Mutating a minibinder against ribosomal protein S30

The target was the 30S ribosomal protein S30 from Portibacter, or possibly one domain of it.

Target sequence: MKIIIESPFTIDEASDQQIREKLHSLEEFKMNITQVFLYFKIDDGEANKVANCEIEIHLPGPVIFASDANKDFMKSFHSAFTKAKRQFLKRKEVLKSN

Starting binder sequence: QSPEELYQEGKKIAEKYKKEYENMSEEERADLLAEIVDLQGETMMKIDNPEEQKYYDKRFFALLLDQ

Structure prediction before any mutation:
């Protein structure tokens, strides 16, 4: 599984390791993931800066996409990851039942 | 709700999934797994200590992997 992370800011090593460990945990479900793209974006149009995290999971069938935003970029990741994992396990259940 | 209370809710859902598997539609089964994932996400957002985060993340992961 290839992981590609794009960010307009520097991600510290501890956060990078945590992100990669969480993304790699999905491999344990044996869904043949080929690539995961993670994009951080800064939204500075309102009273507060927020980091948007977008996750694309590439596997057999349609791409799984999720995103979320938070003032804390790691919280934006955890929230987006939860949304992506929710979709990922739903697909696993559908395939298992077929 | 504390992290332990959230985990116990997830465990009950995982037990229901196992017990009632043959009597549920695929959609009903998927919804139960999604509830466990939502509880895992909520728990991770509440915990600041990295060791405690890893502990609960592993516990929730086990609930989902055994399915």
């Amino acid at each position: 599984m290839k992981i590609i992370i794009e960010s307009p800011f520097t991600i510290d090593e501890a956060s990078d390791q945590q992100i990669r460990e969480k993304l790699h945990s999905l491999e344990e479900f044996k869904m043949n993931i080929t690539q995961v793209f993670l994009y951080f974006k800064i939204d500075d149009g309102e009273a507060n800066k927020v980091a948007n995290c977008e996750i694309e999971i590439h596997l057999p069938g349609p791409v799984i996409f999720a995103s979320d935003a938070n003032k804390d970029f790691m919280k934006s990741f955890h929230s987006a990851f939860t949304k992506a994992k929710r979709q990922f396990l739903k697909r696993k259940e559908v395939l298992k039942s077929n | 709700q504390s992290p332990e209370e959230l985990y116990q809710e997830g465990k009950k859902i995982a037990e229901k999934y196992k017990k009632e598997y043959e009597n549920m539609s695929e959609e009903e089964r998927a919804d139960l797994l999604a509830e466990i994932v939502d509880l895992q996400g909520e728990t991770m957002m509440k915990i600041d200590n990295p060791e405690e985060q890893k502990y609960y993340d592993k516990r929730f992961f086990a609930l989902l992997l055994d399915q």

All structures were computed, and every statement about binding is a prediction drawn from a modelled interface, not a measurement.

Round 1 introduced E26P, and the predicted affinity improved. The binder's Glu26, at the start of its second helix, had rested against the target's Ser97, and proline kept that contact. The contacts therefore did not explain the gain, although proline suits the first turn of a helix and may have stiffened it. The mutation was carried forward.

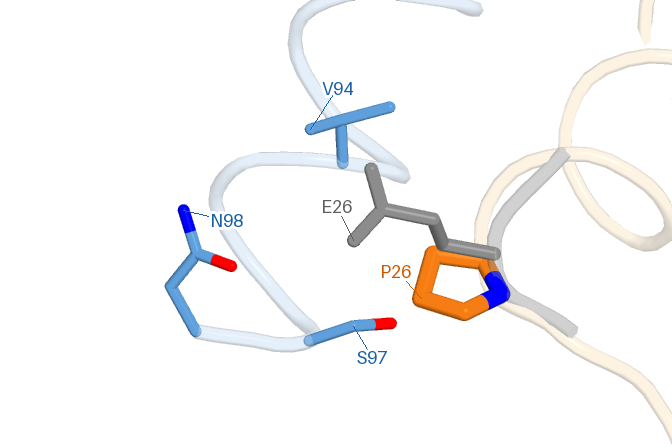
E26P beside the target's Val94, Ser97 and Asn98, with the old side chain in gray, the new one in orange and target residues in blue. Each close-up shows one of several predicted models, with close polar atoms joined by dashes; the description keeps to bonds found in a majority of the models.

With F61Y in round 2, the target was predicted to be held more weakly than by the best design so far. Phe61, in the binder's third helix, had lain against the target's Ser25, Glu28 and Phe29. Tyrosine lost touch with Ser25, and the binder's Leu65 lost Glu28. The added hydroxyl may have shifted the ring without finding a partner, and the mutation was dropped.

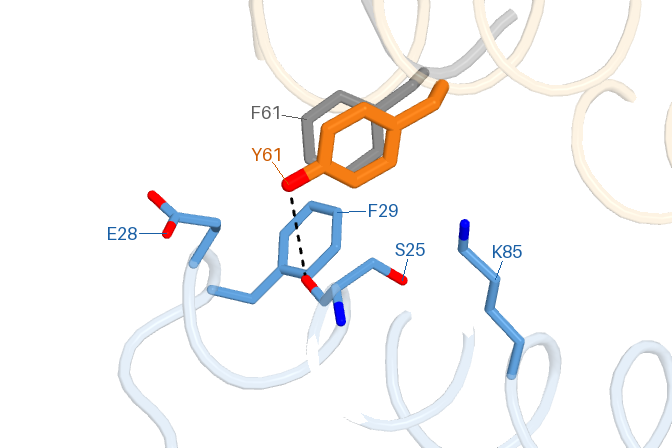
F61Y with the target's Ser25, Glu28, Phe29 and Lys85.

In round 3, L33R left the computed affinity essentially unaltered. Leu33, in the second helix, had leaned on the target's Glu93, and arginine formed a salt bridge with it instead. Elsewhere, the binder's Met44 reached the target's His78, but its Asp31 lost a salt bridge to the target's Lys90. These changes may have cancelled, and leucine stayed.

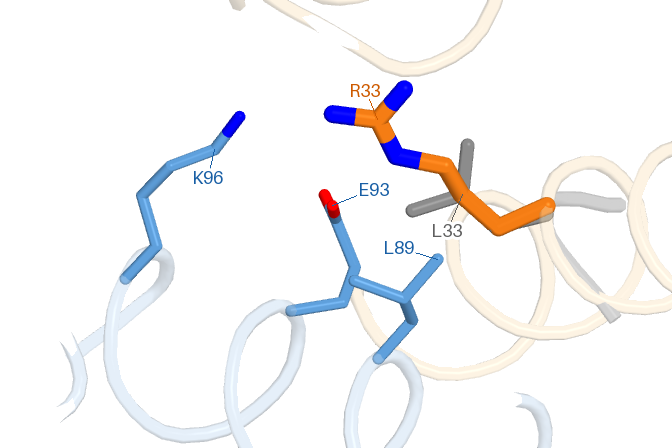
L33R with the target's Leu89, Glu93 and Lys96.

For the V37I variant of round 4, predicted affinity declined sharply. Val37, midway along the second helix, had nestled against the target's Thr82, Lys85 and Arg86. Isoleucine touched all of these and Leu89 as well, so no lost contact accounted for the result. Its extra carbon probably crowded a space that valine already filled, and it was rejected.

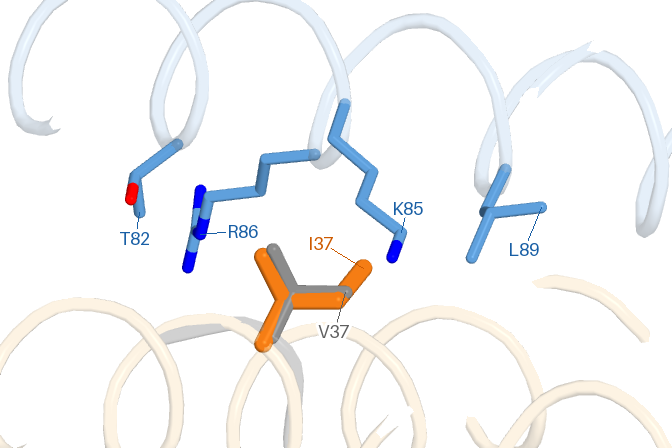
V37I among the target's Thr82, Lys85, Arg86 and Leu89.

Round 5 tried M45K, and the model indicated a weaker hold on the target. Met45, late in the second helix, had lain along the target's Lys75. Lysine made no lasting contact, and the binder's Asp38 no longer pressed against the target's Arg86. Repulsion between the new lysine and Lys75 was a plausible cause. Methionine was kept.

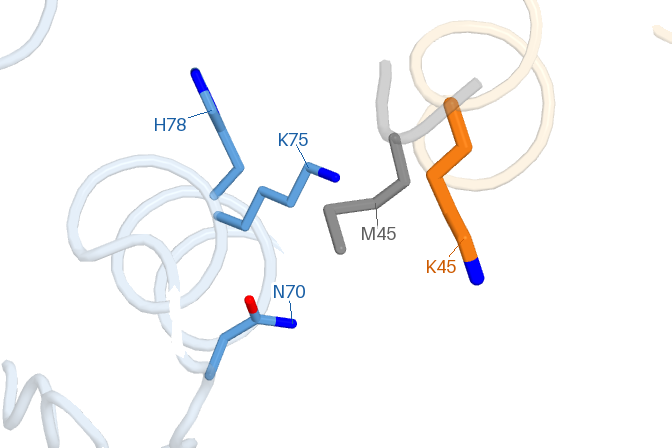
M45K near the target's Asn70, Lys75 and His78.

In round 6, A30W greatly decreased the predicted affinity. Ala30, in the second helix, had sat against the target's Lys90 and Glu93, as did tryptophan. The binder's Met44 gained the target's His78, but its Tyr17 lost packing with Glu93 and its Arg29 lost a hydrogen bond to the target's Ser97. The bulky ring seemed to push neighbouring residues away, and it was discarded.

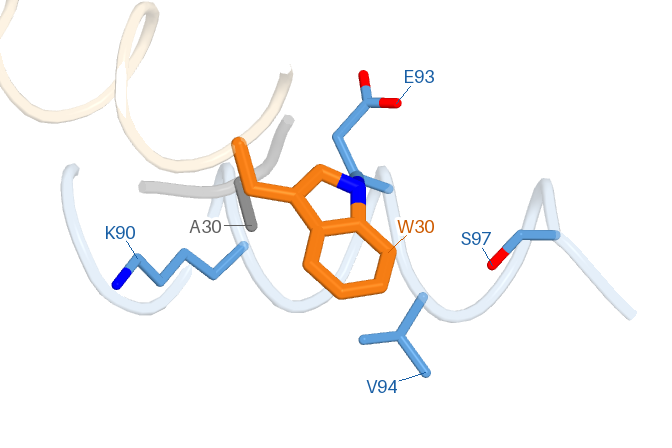
A30W with the target's Lys90, Glu93, Val94 and Ser97.

Round 7 tested A30H at the same position, and modelled affinity again fell steeply. Histidine kept alanine's contact with the target's Lys90 but not with Glu93. Although the binder's Met44 again reached the target's His78, its Tyr17 lost a hydrogen bond to the target's Lys96, and its Arg29 lost packing with Glu93 and the bond to Ser97. Even a smaller, more polar ring appeared too large, so alanine remained.

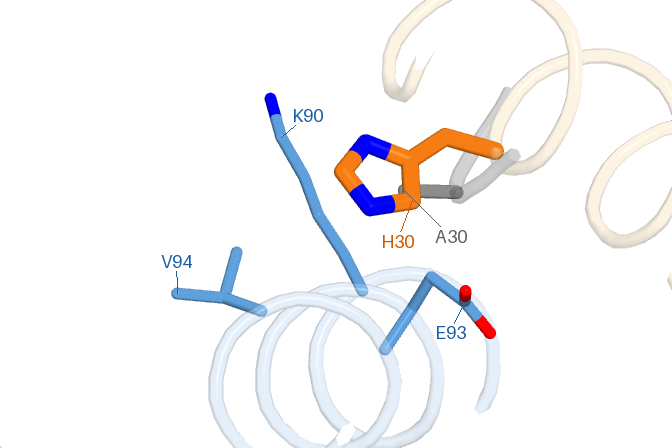
A30H with the target's Lys90, Glu93 and Val94.

With G41L in round 8, the target was expected to be held more tightly. Gly41, in the second helix, had only grazed the target's Thr82, whereas leucine settled against both His78 and Thr82. It probably filled an empty space, and leucine also favors a helix more than glycine does.

The effects spread along the interface. The binder's Arg29 gained a salt bridge and a hydrogen bond to the backbone of the target's Glu93, and its Leu33 met the target's Leu89. Against this, the binder lost the salt bridge from Asp31 to the target's Lys90, the packing of Asp38 with Arg86, and the hydrogen bond from Gln53 to Gln18. G41L joined E26P in the best design so far.

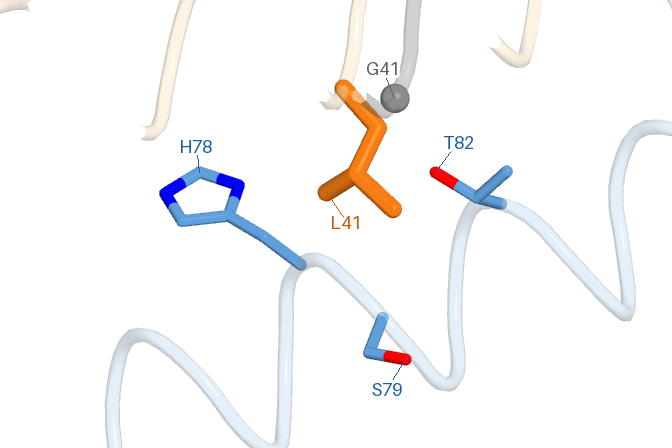
G41L with the target's His78, Ser79 and Thr82.

In round 9, A34L markedly lowered the computed affinity. Alanine and leucine both touched the target's Arg86 from the second helix, but with leucine the binder's Arg29 and Leu33 lost the interactions they had just gained. The larger side chain may have propped the helix away from the target, and it was not retained.

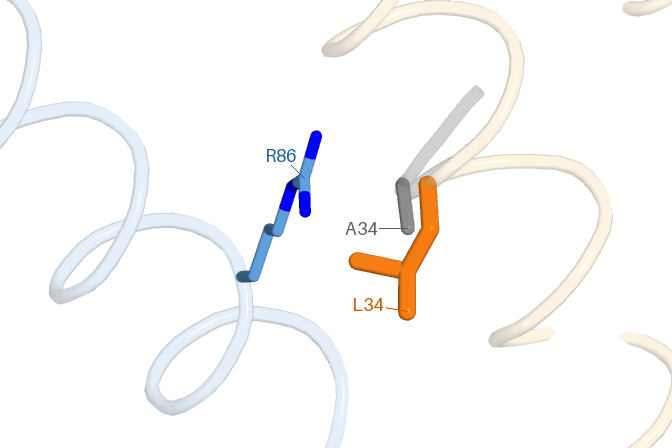
A34L beside the target's Arg86.

Round 10 repeated V37I, now with Leu41 present, and predicted affinity again declined sharply. Isoleucine once more added the target's Leu89 to valine's contacts with Thr82, Lys85 and Arg86, while the binder's Arg29 lost its hydrogen bond to the backbone of the target's Glu93. The same result in both backgrounds suggested a tight size limit, and valine stayed.

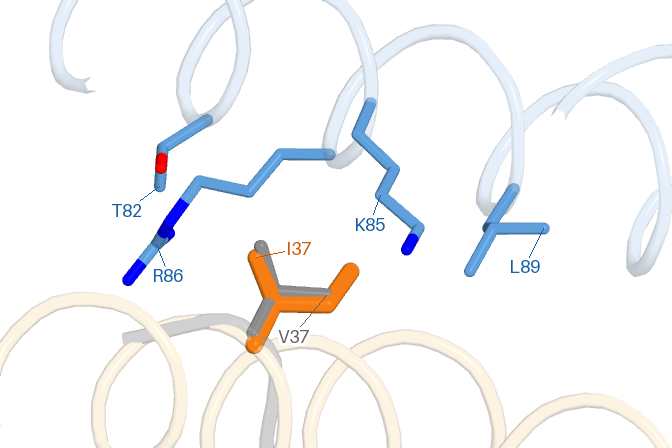
V37I in the Leu41 background, with the target's Thr82, Lys85, Arg86 and Leu89.

With F61D in round 11, the target was predicted to be held far more tightly. Aspartate gave up the phenyl ring's contacts with the target's Ser25, Glu28 and Phe29 and formed a salt bridge with its Lys85. That pairing apparently outweighed both the lost packing and the nearby negative charge of Glu28. Read alongside F61Y, the result suggested that this site rewarded a short, charged side chain, and that a hydroxyl on a ring was no substitute. The mutation was carried forward.

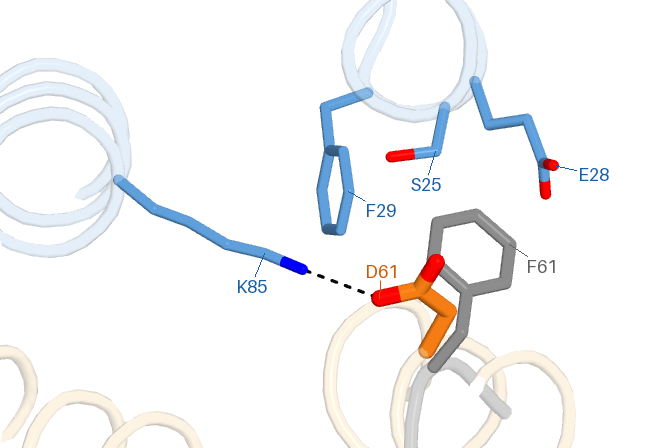
F61D with the target's Ser25, Glu28, Phe29 and Lys85.

In round 12, D57Q strongly decreased the modelled affinity. Asp57, one turn earlier in the third helix, had formed a salt bridge with the target's Lys22, and glutamine offered only a neutral hydrogen bond to it. A new contact between the binder's Met45 and the target's Lys75 did not compensate. The charge seemed to matter, and aspartate was kept.

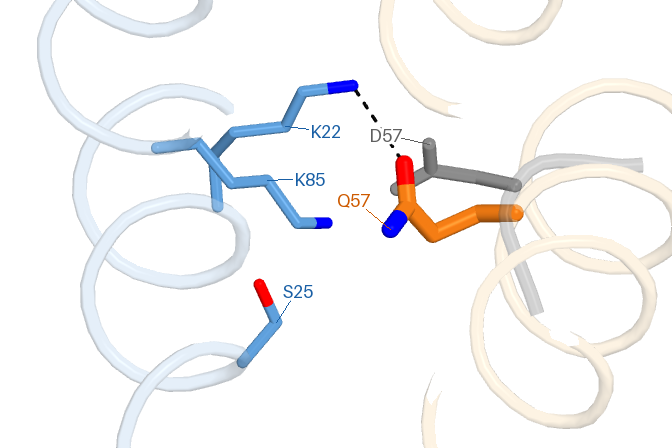
D57Q with the target's Lys22, Ser25 and Lys85.

For the D38Q variant of round 13, predicted affinity held roughly steady. Asp38, in the second helix, had made a salt bridge with the target's Arg86, while glutamine merely brushed Thr82 and Arg86. The same substitution had been costly at position 57, so this salt bridge probably contributed much less, though the contacts did not show why. The mutation was not adopted.

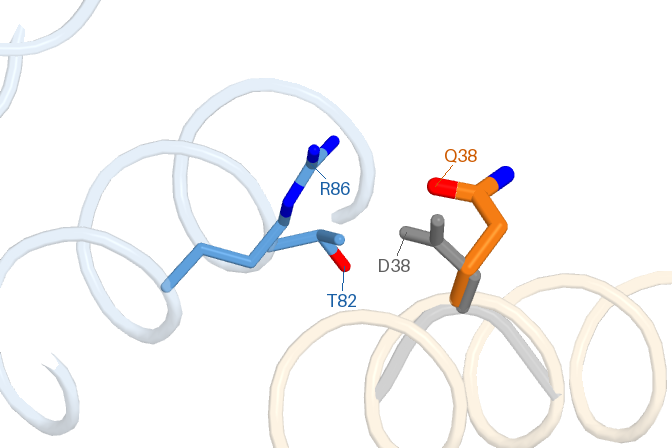
D38Q with the target's Thr82 and Arg86.

Round 14 introduced Q40I, and a looser hold on the target was predicted. Gln40, in the second helix, had hydrogen-bonded to the target's Lys85. Isoleucine cannot make that bond and scarcely reached Lys22 or Lys85. The binder's Leu41 gained the target's Ser79, its Met45 moved from the target's His78 to Lys75, and its Leu33 lost the target's Leu89. A polar group seemed better suited between these lysines, so glutamine remained.

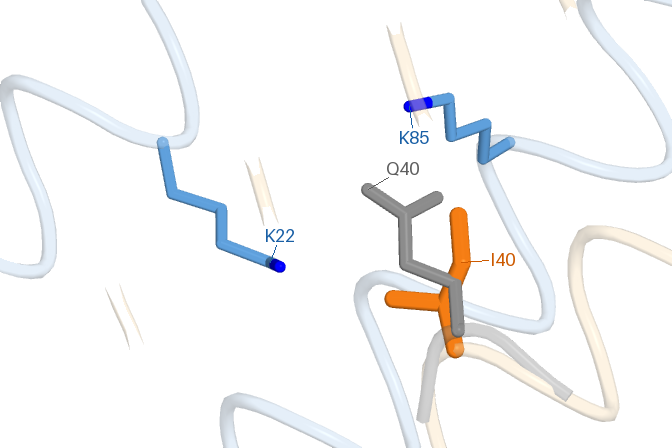
Q40I with the target's Lys22 and Lys85.

In round 15, M44R made little difference to the computed affinity. Met44, in the second helix, had hardly touched the target's Lys22. Arginine hydrogen-bonded to the target's Gln18 and His78 and lay against the latter, but it also brought a positive charge close to Lys22. Repulsion may have offset the new bonds, and methionine stayed.

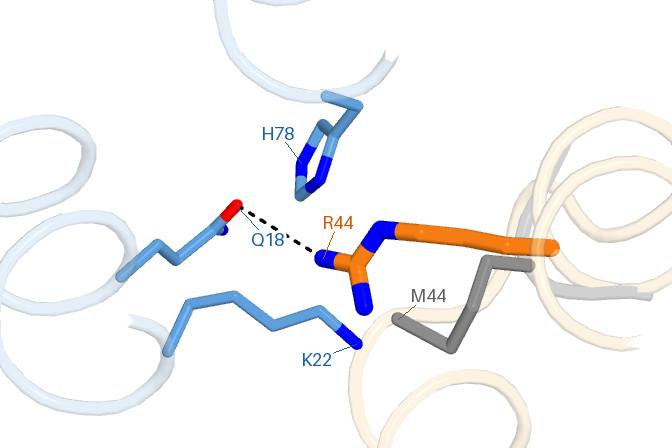
M44R with the target's Gln18, Lys22 and His78.

For the Y21R variant of round 16, expected affinity was about unchanged. Tyr21, in the loop after the binder's first helix, had rested on the target's Lys96. Arginine found no stable partner, while the binder's Met45 picked up the target's Lys75. The tyrosine contact appeared dispensable, but replacing it brought no benefit and the mutation was set aside.

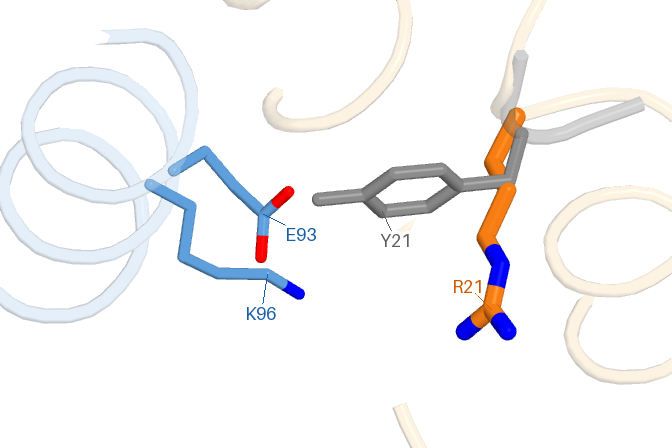
Y21R near the target's Glu93 and Lys96.

With Q67W in round 17, the modelled hold on the target weakened. Gln67, the binder's C-terminal residue, had only skimmed the target's Lys96, and tryptophan made a backbone hydrogen bond to it. That did not explain the decline, although the large ring seemed to find no surface to cover. Glutamine was retained.

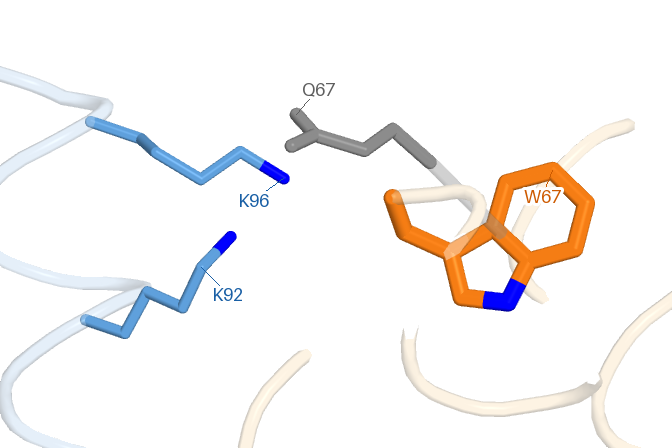
Q67W with the target's Lys92 and Lys96.

In round 18, E27N did not appreciably alter the predicted affinity. At this position, early in the second helix, glutamate and asparagine both made only glancing contact with the target's Lys90. The charge probably did little at the edge of the interface, and the mutation was not taken up.

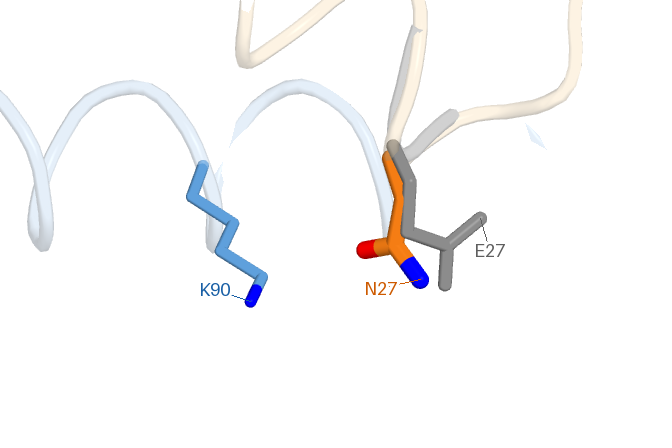
E27N beside the target's Lys90.

For the A30L variant of round 19, computed affinity dropped steeply. Alanine now touched only the target's Lys90, and leucine added Glu93. The binder's Tyr21 also gained packing and a hydrogen bond with Glu93, but its Tyr17 lost packing with that residue and the hydrogen bond to the target's Lys96, and its Pro26 lost the target's Val94. As with tryptophan and histidine, extra bulk appeared to dislodge the neighbours, and the mutation was rejected.

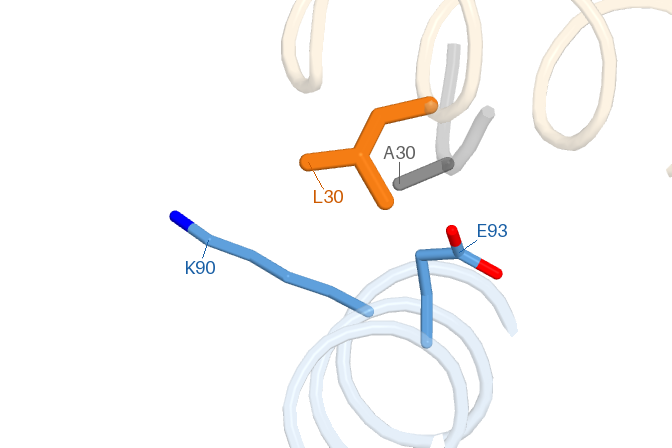
A30L with the target's Lys90 and Glu93.

The best design overall was that of round 11, combining E26P, G41L and F61D. It was predicted to bind far better than the starting design, through a confidently modelled interface.

Final binder sequence: QSPEELYQEGKKIAEKYKKEYENMSPEERADLLAEIVDLQLETMMKIDNPEEQKYYDKRFDALLLDQ

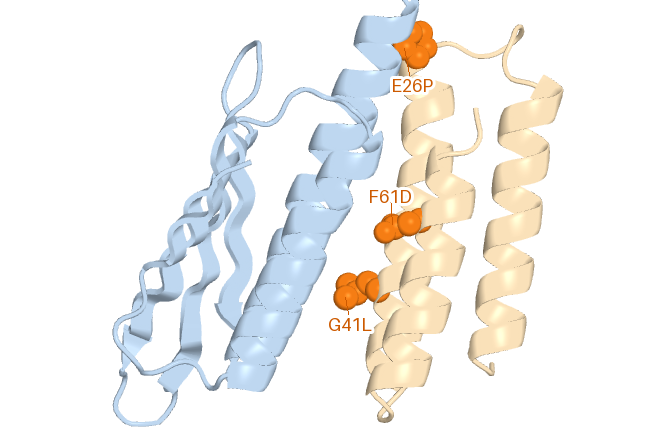
The final complex, with the target in pale blue, the binder in pale orange and the side chains that differ from the start as orange spheres.

The predictions favored a binder whose second helix lay snugly along the target from His78 to Ser97. That fit called for alanine at binder positions 30 and 34, valine at 37, leucine at 41 to cover the target's His78 and Thr82, and proline at 26 to start the helix. Along the way, the binder's Tyr17 and Arg29 made polar bonds around the target's Glu93, Lys96 and Ser97, while its Leu64 and Leu65, which were never varied, covered the target's Phe29.

The target's lysines favored acidic or polar partners, namely the binder's Asp57 for Lys22, and its Asp61 and Gln40 for Lys85. Binder positions 21, 27, 33, 38 and 44 tolerated the substitutions tried. The predictions argued against larger side chains at 30, 34 and 37, an aromatic ring at 61, loss of the charge at 57, isoleucine at 40, lysine at 45 and tryptophan at 67. Added contacts seemed to help where there was room for them or a suitable charge to pair with, and to hurt where they crowded an already close fit.